# Computational Notebook: Nanobody Substitutions Against PtsN

The target was the PTS IIA-like nitrogen-regulatory protein PtsN from Sebaldella (the sequence may be one domain of it).

Target sequence: MLNNFLDNRCIELKSNYDSYEDLITNVSRELLKYGYVKESFLENILGREKQYPTGFELGGKYNIAIPHTDMENVLKPVIYIVVLDRPVMFKSAEDGKSDISVDIVFVISLNEKDKHIVVLEELMKIFSKNDLIEKIKNSEDKDELIRLIYEEE

Starting nanobody, numbered sequentially along the chain: QVQLVETGGGLVQAGGSLRLSCAASGNISSLNLVGWYRQAPGKQRELVAAITSDGETNYADSVQGRFTISRDNAKNAVYLQMNSLTPEDTAVYFCNAWKIDEDDPYRVTQYWGQGTQVTVSS

The predicted pose of the binder on its target:
């Protein structure tokens, strides 16, 4: 199910960014380049992340974020996955104030409401599995990462 | 906001059983994923079991076959039945839930309970 929203060129392994703003900016530019989003996507996803931060502690070694914005900014559905070499700070979704040291970022670009809910539910199952998150964090190969997600569906 | 409250922890002999309960302040059927995590002293918190709103379950390898997660919407609770307990199961057990906002389906929220102590003596 999630495999329908994965694209090999929308996966980064062992990436480094100075801030969540830099990460979201670069991802947004790649998504625009590949025709997944409108030019308005960057401004809206940055604004939404500031207002409704998406950093989550998973209870294990690695934490995640799920930046996203309204479906009006999206042309075609995709999940852009960034596996970070070093953590990037996001604010906590829980309190909006605490810093979360994030290791994997799932930028969610979806253009249908019912698909958005299903995708989020499938991602929640992945996030609940600390050993799977660890395997994803340590992936050396984009195809391996896609297979890990596919096998958990 | 959803508040999660764990009950049922305590002291038990090795080989014994306990049943943990997670009660939600709202309707527990509105939570997309409910899980039990545990944290032993000096260790990181780890998933024990999780259950989706439609009843799909997942277990850590270390508890498979011994623990059962279940949901009872009529009692507004999620349970963790823990059988064949060993001292390695000693930990604080936390209820966790994920919810997609009913009014904003792009907003995701995670909730944690305060935890309940389970101690398994040899």
């Amino acid at each position: 199910m999630l495999n329908n929203f994965l694209d090999n060129r929308c996966i980064e392994l062992k990436s480094n960014y100075d801030s969540y703003e830099d990460l979201i900016t670069n991802v947004s530019r790649e998504l625009l380049k590949y025709g997944y989003v409108k030019e308005s996507f960057l401004e809206n996803i940055l604004g939404r992340e500031k207002q409704y931060p998406t950093g989550f502690e998973l209870g294990g070694k690695y934490n995640i974020a799920i930046p996203h914005t309204d479906m009006e900014n999206v042309l075609k559905p995709v999940i852009y996955i960034v596996v970070l070499d070093r953590p990037v700070m996001f604010k906590s979704a829980e309190d909006g104030k605490s810093d979360i040291s994030v290791d994997i970022v799932f930028v969610i670009s979806l253009n249908e409401k019912d698909k958005h809910i299903v995708v989020l539910e499938e991602l929640m199952k992945i996030f609940s599995k600390n050993d799977l998150i660890e395997k994803i964090k340590n992936s050396e190969d984009k195809d391996e990462l896609i297979r890990l997600i596919y096998e958990e569906e | 906001q959803v508040q999660l409250v764990e009950t049922g922890g305590g002291l038990v002999q090795a080989g014994g059983s306990l049943r943990l309960s997670c009660a939600a302040s709202g309707n527990i059927s509105s939570l997309n994923l409910v899980g039990w995590y545990r944290q032993a002293p000096g260790k990181q918190r780890e998933l024990v079991a999780a259950i989706t709103s439609d009843g799909e379950t997942n277990y850590a390898d270390s508890v498979q076959g011994r623990f059962t997660i279940s949901r009872d919407n009529a009692k507004n609770a999620v349970y963790l039945q823990m059988n064949s307990l060993t001292p390695e199961d000693t930990a604080v057990y936390f209820c966790n839930a994920w919810k997609i906002d009913e009014d904003d389906p792009y907003r995701v929220t995670q909730y944690w309970g305060q935890g309940t102590q389970v101690t398994v003596s040899s």

All structures here were modelled, and whether each change helped or hurt binding was computed, not measured in an experiment.

## Candidate 1: W98L and K99M

Both substitutions fell in CDR3 of the starting design, the first baseline. The binder's Trp98 packed against Phe56, Leu58, Met124 and Phe127 of the target, while its neighbor Lys99 made only marginal contact with Met124.

The pair was predicted to destabilize the complex, and the baseline stayed as it was. Leu98 kept Phe56 and Met124 but lost Leu58 and Phe127, and Met99 touched nothing steadily. A likely reason is that leucine was too small to fill the space of the indole ring, though the two changes were not tested apart.

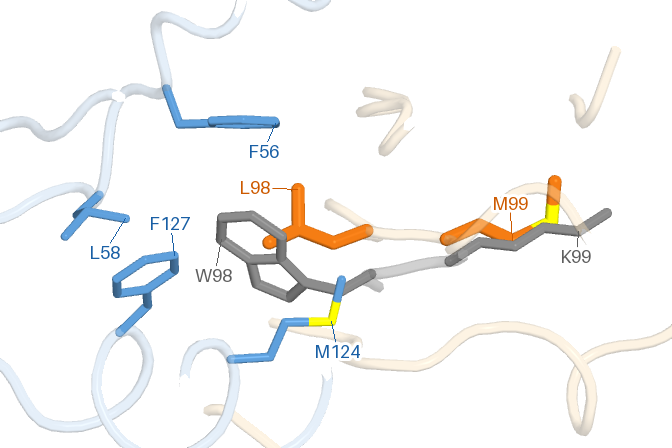
W98L and K99M, with old side chains in gray, new ones in orange and target residues Phe56, Leu58, Met124 and Phe127 in blue. Throughout, dashed lines are the polar contacts of just the one model drawn; the text follows the consensus of the predictions, so the two can differ.

## Candidate 2: L33E and Y106K

Leu33, in CDR1, packed on the target's Met124. Tyr106, in CDR3, lay against His68, Asp70, Met71 and His116, and its backbone hydrogen-bonded to His68. The candidate put a negative charge at the first position and a positive one at the second.

The calculation disfavored the double change, so the baseline was kept. Glu33 gained a hydrogen bond to Ser128 but gave up the contact with Met124. Lys106 kept the backbone bond and reached His116, Ile117 and Leu120, losing Asp70 and Met71. Swapping two largely hydrophobic contacts for charged groups probably cost more than it returned; which swap mattered more was not resolved.

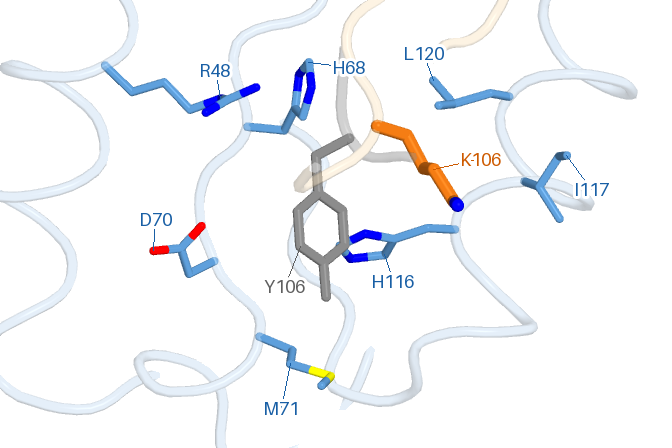
Y106K, with target residues Arg48, His68, Asp70, Met71, His116, Ile117 and Leu120.

## Candidate 3: N58R

Asn58, in CDR2, packed on the target's Lys129. Arginine offered a longer side chain with a positive charge.

This substitution was predicted to stabilize the complex, and N58R was carried forward into the baseline. Arg58 packed on Lys125 and its side chain hydrogen-bonded to the backbone of Glu152. It also sat near the like charge of Lys125, a possible drawback. The extra length, which let it reach the acidic Glu152, was the likely advantage.

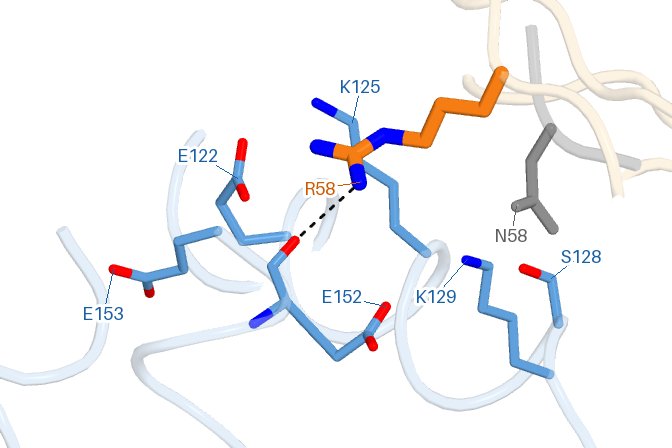
N58R, with target residues Glu122, Lys125, Ser128, Lys129, Glu152 and Glu153.

## Candidate 4: R58N and Y106S

One substitution returned position 58 to asparagine, removing the arginine's contacts with Lys125 and Glu152. The other cut Tyr106 down to serine; the tyrosine had packed on His68, Met71 and His116.

The calculation strongly disfavored the pair, and the baseline was unchanged. Asn58 went back to packing on Lys129. Ser106 kept the backbone bond to His68 and formed a hydrogen bond to Arg48, but packed only on His68. Losing a long side chain and an aromatic ring together plausibly explains the size of the drop, without showing how it was shared.

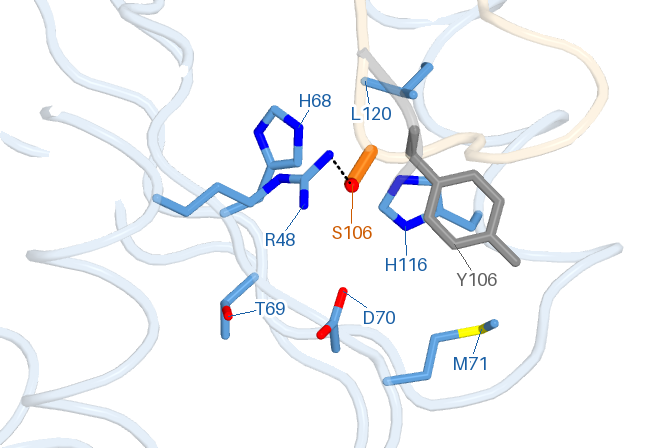
Y106S, with target residues Arg48, His68, Thr69, Asp70, Met71, His116 and Leu120.

## Candidate 5: D104Q

In the baseline at this stage, Asp104 of CDR3 made only slight contact with the target's Tyr52. Glutamine removed its negative charge and lengthened the side chain.

The substitution was computed to be neutral, and the baseline was kept. Gln104 had no steady contact with the target. With so little contact to lose, a flat result was unsurprising.

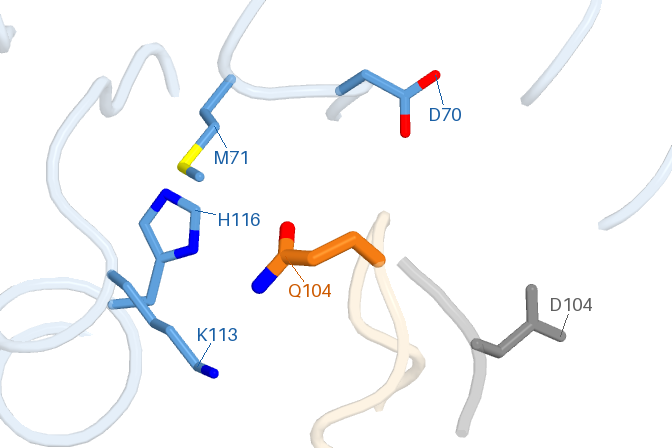
D104Q, with the old binder laid onto the new pose and target residues Asp70, Met71, Lys113 and His116.

## Candidate 6: R107Y and T109G

Both positions were in CDR3. Arg107 packed on and hydrogen-bonded to the target's Tyr52, while Thr109 just grazed Phe56.

Together the changes were favored by the calculation, and both were carried into the baseline. The side chain of Tyr107 hydrogen-bonded to the backbone of Ala93 instead of engaging Tyr52; Gly109 still just grazed Phe56. Nearby, Asp104 now packed on Asp70 despite their like charges. The contacts did not show which substitution was responsible, or whether the gain came from the loop resettling.

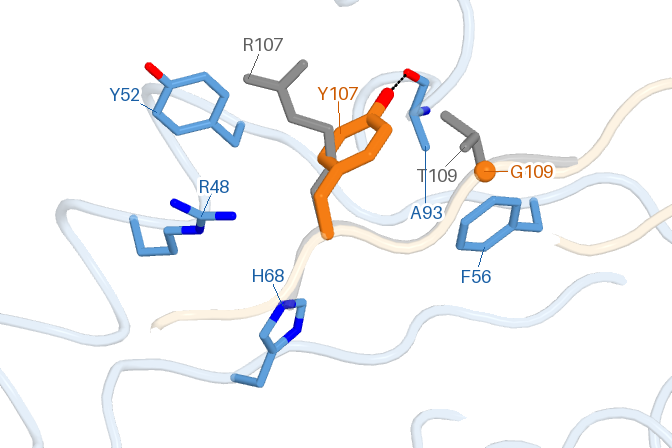
R107Y and T109G, with target residues Arg48, Tyr52, Phe56, His68 and Ala93.

## Candidate 7: Y107I

Tyr107, new to the baseline, was replaced by isoleucine, which could not keep the side-chain hydrogen bond to the backbone of Ala93.

The outcome was predicted to be about level with the baseline, which was retained. Ile107 packed on the target's Tyr52, and Asp104 formed a salt bridge with Arg48. These new contacts may have offset the lost hydrogen bond. Tyrosine was therefore not uniquely required here.

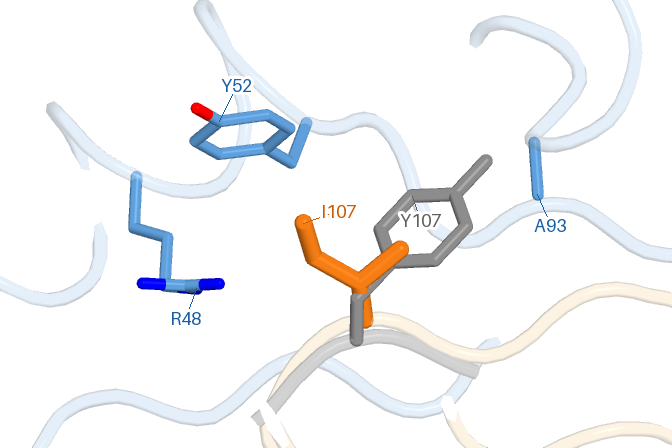
Y107I, with target residues Arg48, Tyr52 and Ala93.

## Candidate 8: Y106W

Tyr106 now packed on His68, His116 and Leu120 of the target, with backbone hydrogen bonds to Arg48 and His68. Tryptophan kept the aromatic character and added bulk.

No clear change was predicted, and the baseline stood. Trp106 preserved all those contacts and also packed on Ile66 and Ile108. The broader contact brought no computed gain, perhaps because tyrosine already supplied the aromatic surface that mattered.

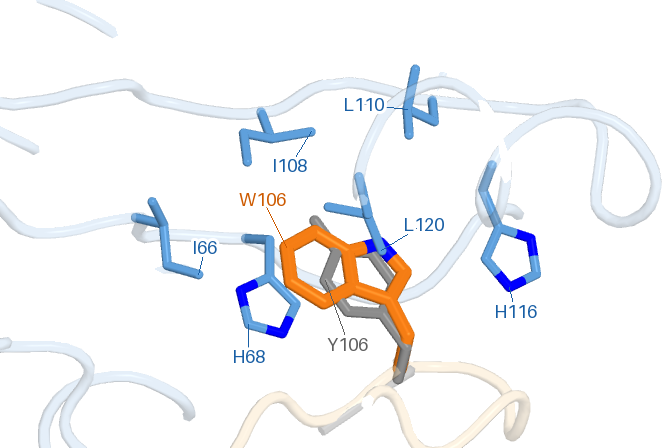
Y106W, with target residues Ile66, His68, Ile108, Leu110, His116 and Leu120.

## Candidate 9: E56Y

Glu56, in CDR2, formed a salt bridge with the target's Lys125. Tyrosine exchanged its charge for an aromatic ring.

The calculation rated the two versions about equal, so the baseline was kept. Tyr56 made only slight contact with Lys125. Since losing the salt bridge had no clear computed cost, that bridge probably contributed little overall.

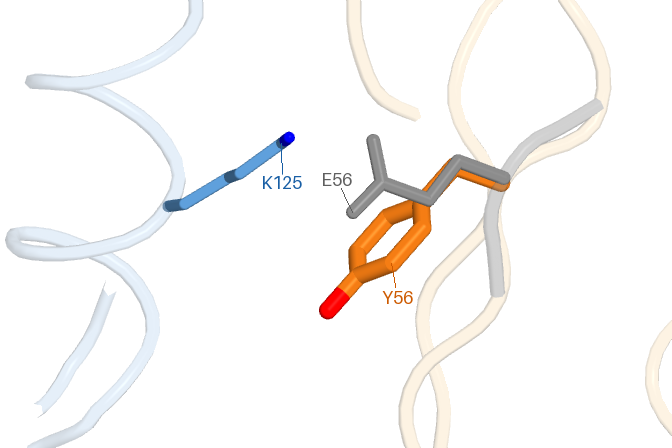
E56Y, with target residue Lys125.

## Candidate 10: V108I

Val108, in CDR3, packed on the target's Phe56 and Ile66. Isoleucine was slightly larger and equally nonpolar.

It was computed to be neither favorable nor unfavorable, and the baseline remained. Ile108 held Ile66 and picked up Leu120 but no longer packed on Phe56. One hydrophobic contact traded for another fits the flat result.

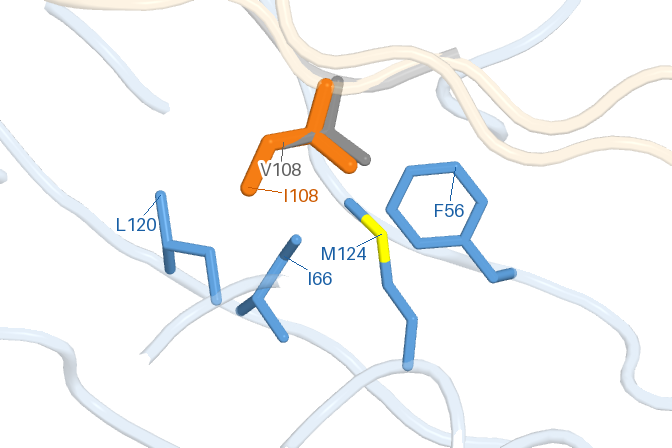
V108I, with target residues Phe56, Ile66, Leu120 and Met124.

## Candidate 11: D104E

In the current baseline, Asp104 packed on the target's Asp70 and Met71, and its side chain hydrogen-bonded to the backbone of Met71. Glutamate kept the charge but was longer.

The substitution was predicted to destabilize the complex and was not carried forward. Glu104 had no steady contact with the target, and neighboring Pro105 no longer packed on Thr69 or Asp70. The longer acid probably did not fit the place the shorter one occupied.

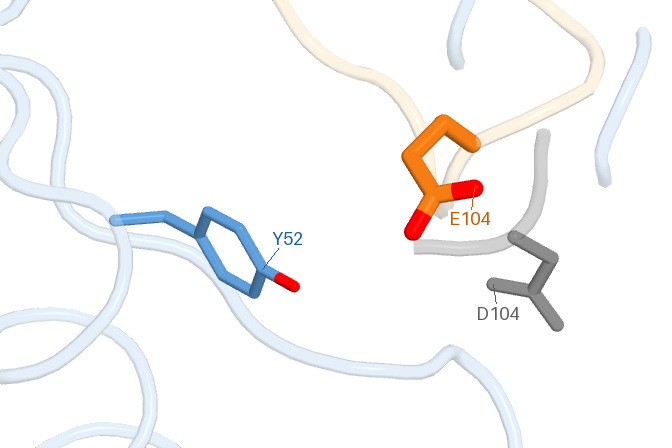
D104E, with the old binder laid onto the new pose and target residue Tyr52.

## Candidate 12: N32W and Y106A

Asn32, in CDR1, packed on and hydrogen-bonded to the target's Glu121. Tyr106 packed on His68, His116 and Leu120. The candidate enlarged the first side chain and nearly eliminated the second.

The combination was computed to be unfavorable, leaving the baseline in place. Trp32 packed on Glu121 and Met124, while Ala106 made only marginal contact with Arg48 and Tyr52. Loss of the aromatic ring at 106 was a likely contributor, but the effect of N32W alone was not determined.

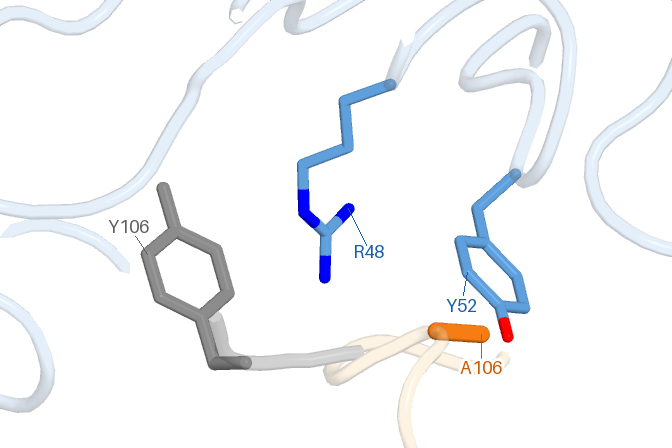
Y106A, with the old binder laid onto the new pose and target residues Arg48 and Tyr52.

## Candidate 13: Q110E

Gln110, near the end of CDR3, packed on the target's Phe56, and its side chain hydrogen-bonded to the backbone of Glu57. Glutamate was similar in size but negatively charged.

This single substitution was strongly disfavored by the calculation, and the baseline was kept. Glu110 still packed on Phe56 but lost the hydrogen bond. Bringing a negative charge close to the acidic Glu57 may have added to the penalty.

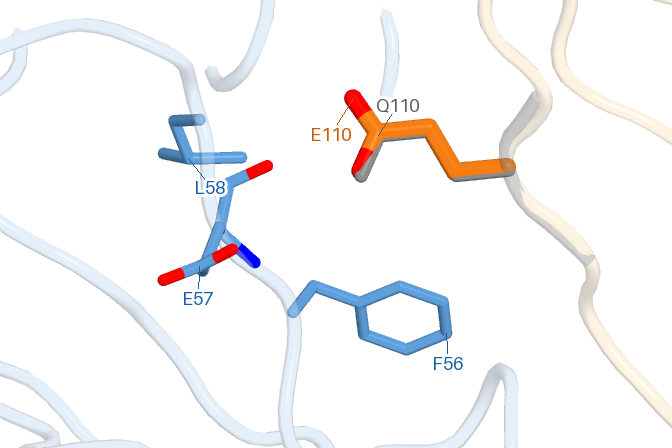
Q110E, with target residues Phe56, Glu57 and Leu58.

## Candidate 14: Y106S

Here Tyr106 was replaced by serine alone, with Arg58 left in place. The tyrosine's packing on His68, His116 and Leu120 was at stake.

The calculation predicted a destabilized complex, and the baseline did not change. Ser106 retained only the backbone hydrogen bond to His68, and Asp104 lost its contacts with Asp70 and Met71. The small polar side chain probably could not replace the ring's packing.

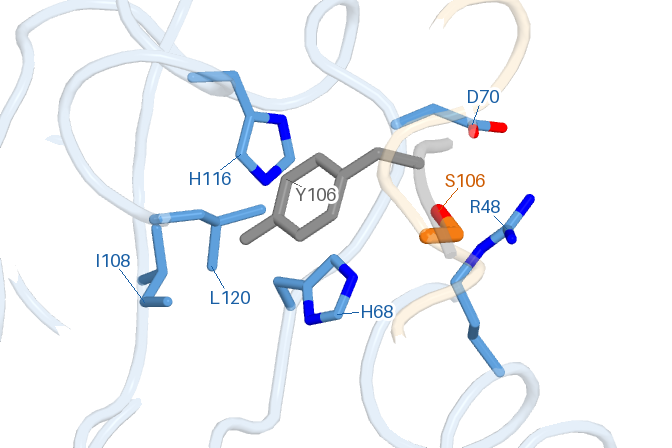
Y106S, with target residues Arg48, His68, Asp70, Ile108, His116 and Leu120.

## Candidate 15: D101T

Asp101, in CDR3, had no steady contact with the target. Threonine removed its negative charge.

The substitution was predicted to stabilize the complex and was carried forward. The backbone at Thr101 hydrogen-bonded to the target's His116, and nearby Ile100 shifted its packing toward Glu121. Because the new bond came from the backbone, the contacts did not clearly explain why threonine was preferred.

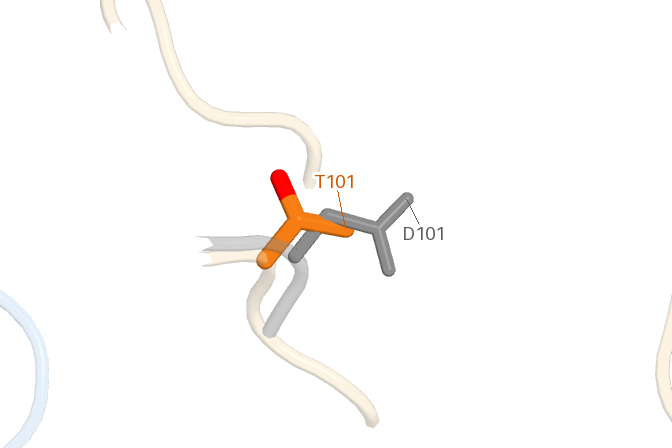
D101T, with no target residue close enough to be drawn.

## Final design

The overall best was candidate 15, which combined N58R, R107Y, T109G and D101T. It was predicted to bind far more favorably than the starting design.

Final nanobody sequence: QVQLVETGGGLVQAGGSLRLSCAASGNISSLNLVGWYRQAPGKQRELVAAITSDGETRYADSVQGRFTISRDNAKNAVYLQMNSLTPEDTAVYFCNAWKITEDDPYYVGQYWGQGTQVTVSS

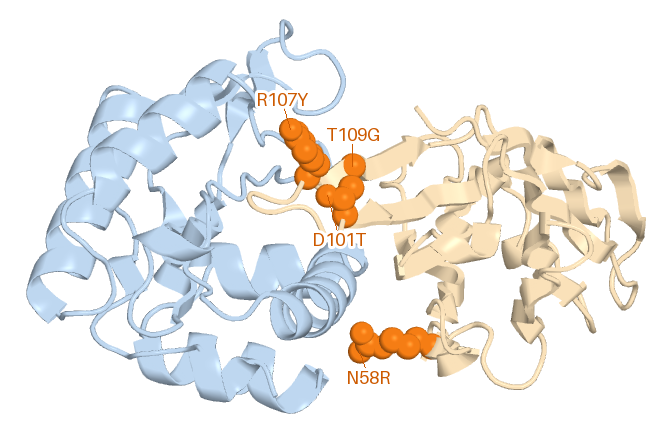
The whole final complex, with the target in pale blue, the binder in pale orange and the side chains that differ from the start as orange spheres.

## What this target wants from a binder

The predictions favored a CDR3 that set aromatic and nonpolar side chains against the target. At 106, tyrosine and tryptophan scored alike, while serine alone was worse; lysine and alanine also did worse, though each was paired with another change. Trp98 appeared worth keeping for its broad packing, with the caution that W98L was tested only alongside K99M. At 108, valine and isoleucine were interchangeable.

Polar positions looked more exacting. Gln110 was best left uncharged, able to hydrogen-bond to the backbone of Glu57. Asp104 was preferred over glutamate once it contacted Asp70 and Met71, although glutamine had been neutral in an earlier baseline. In CDR2, a long, positive arginine at 58 was favored, reaching Glu152, whereas the salt bridge from Glu56 to Lys125 seemed dispensable.

Other lessons were looser. Threonine beat aspartate at 101 for reasons the contacts left open. Tyrosine and isoleucine both suited 107, but the gain from R107Y and T109G was never divided between them. Overall, the predictions advised against shrinking the aromatic residue at 106 or placing a negative charge at 110.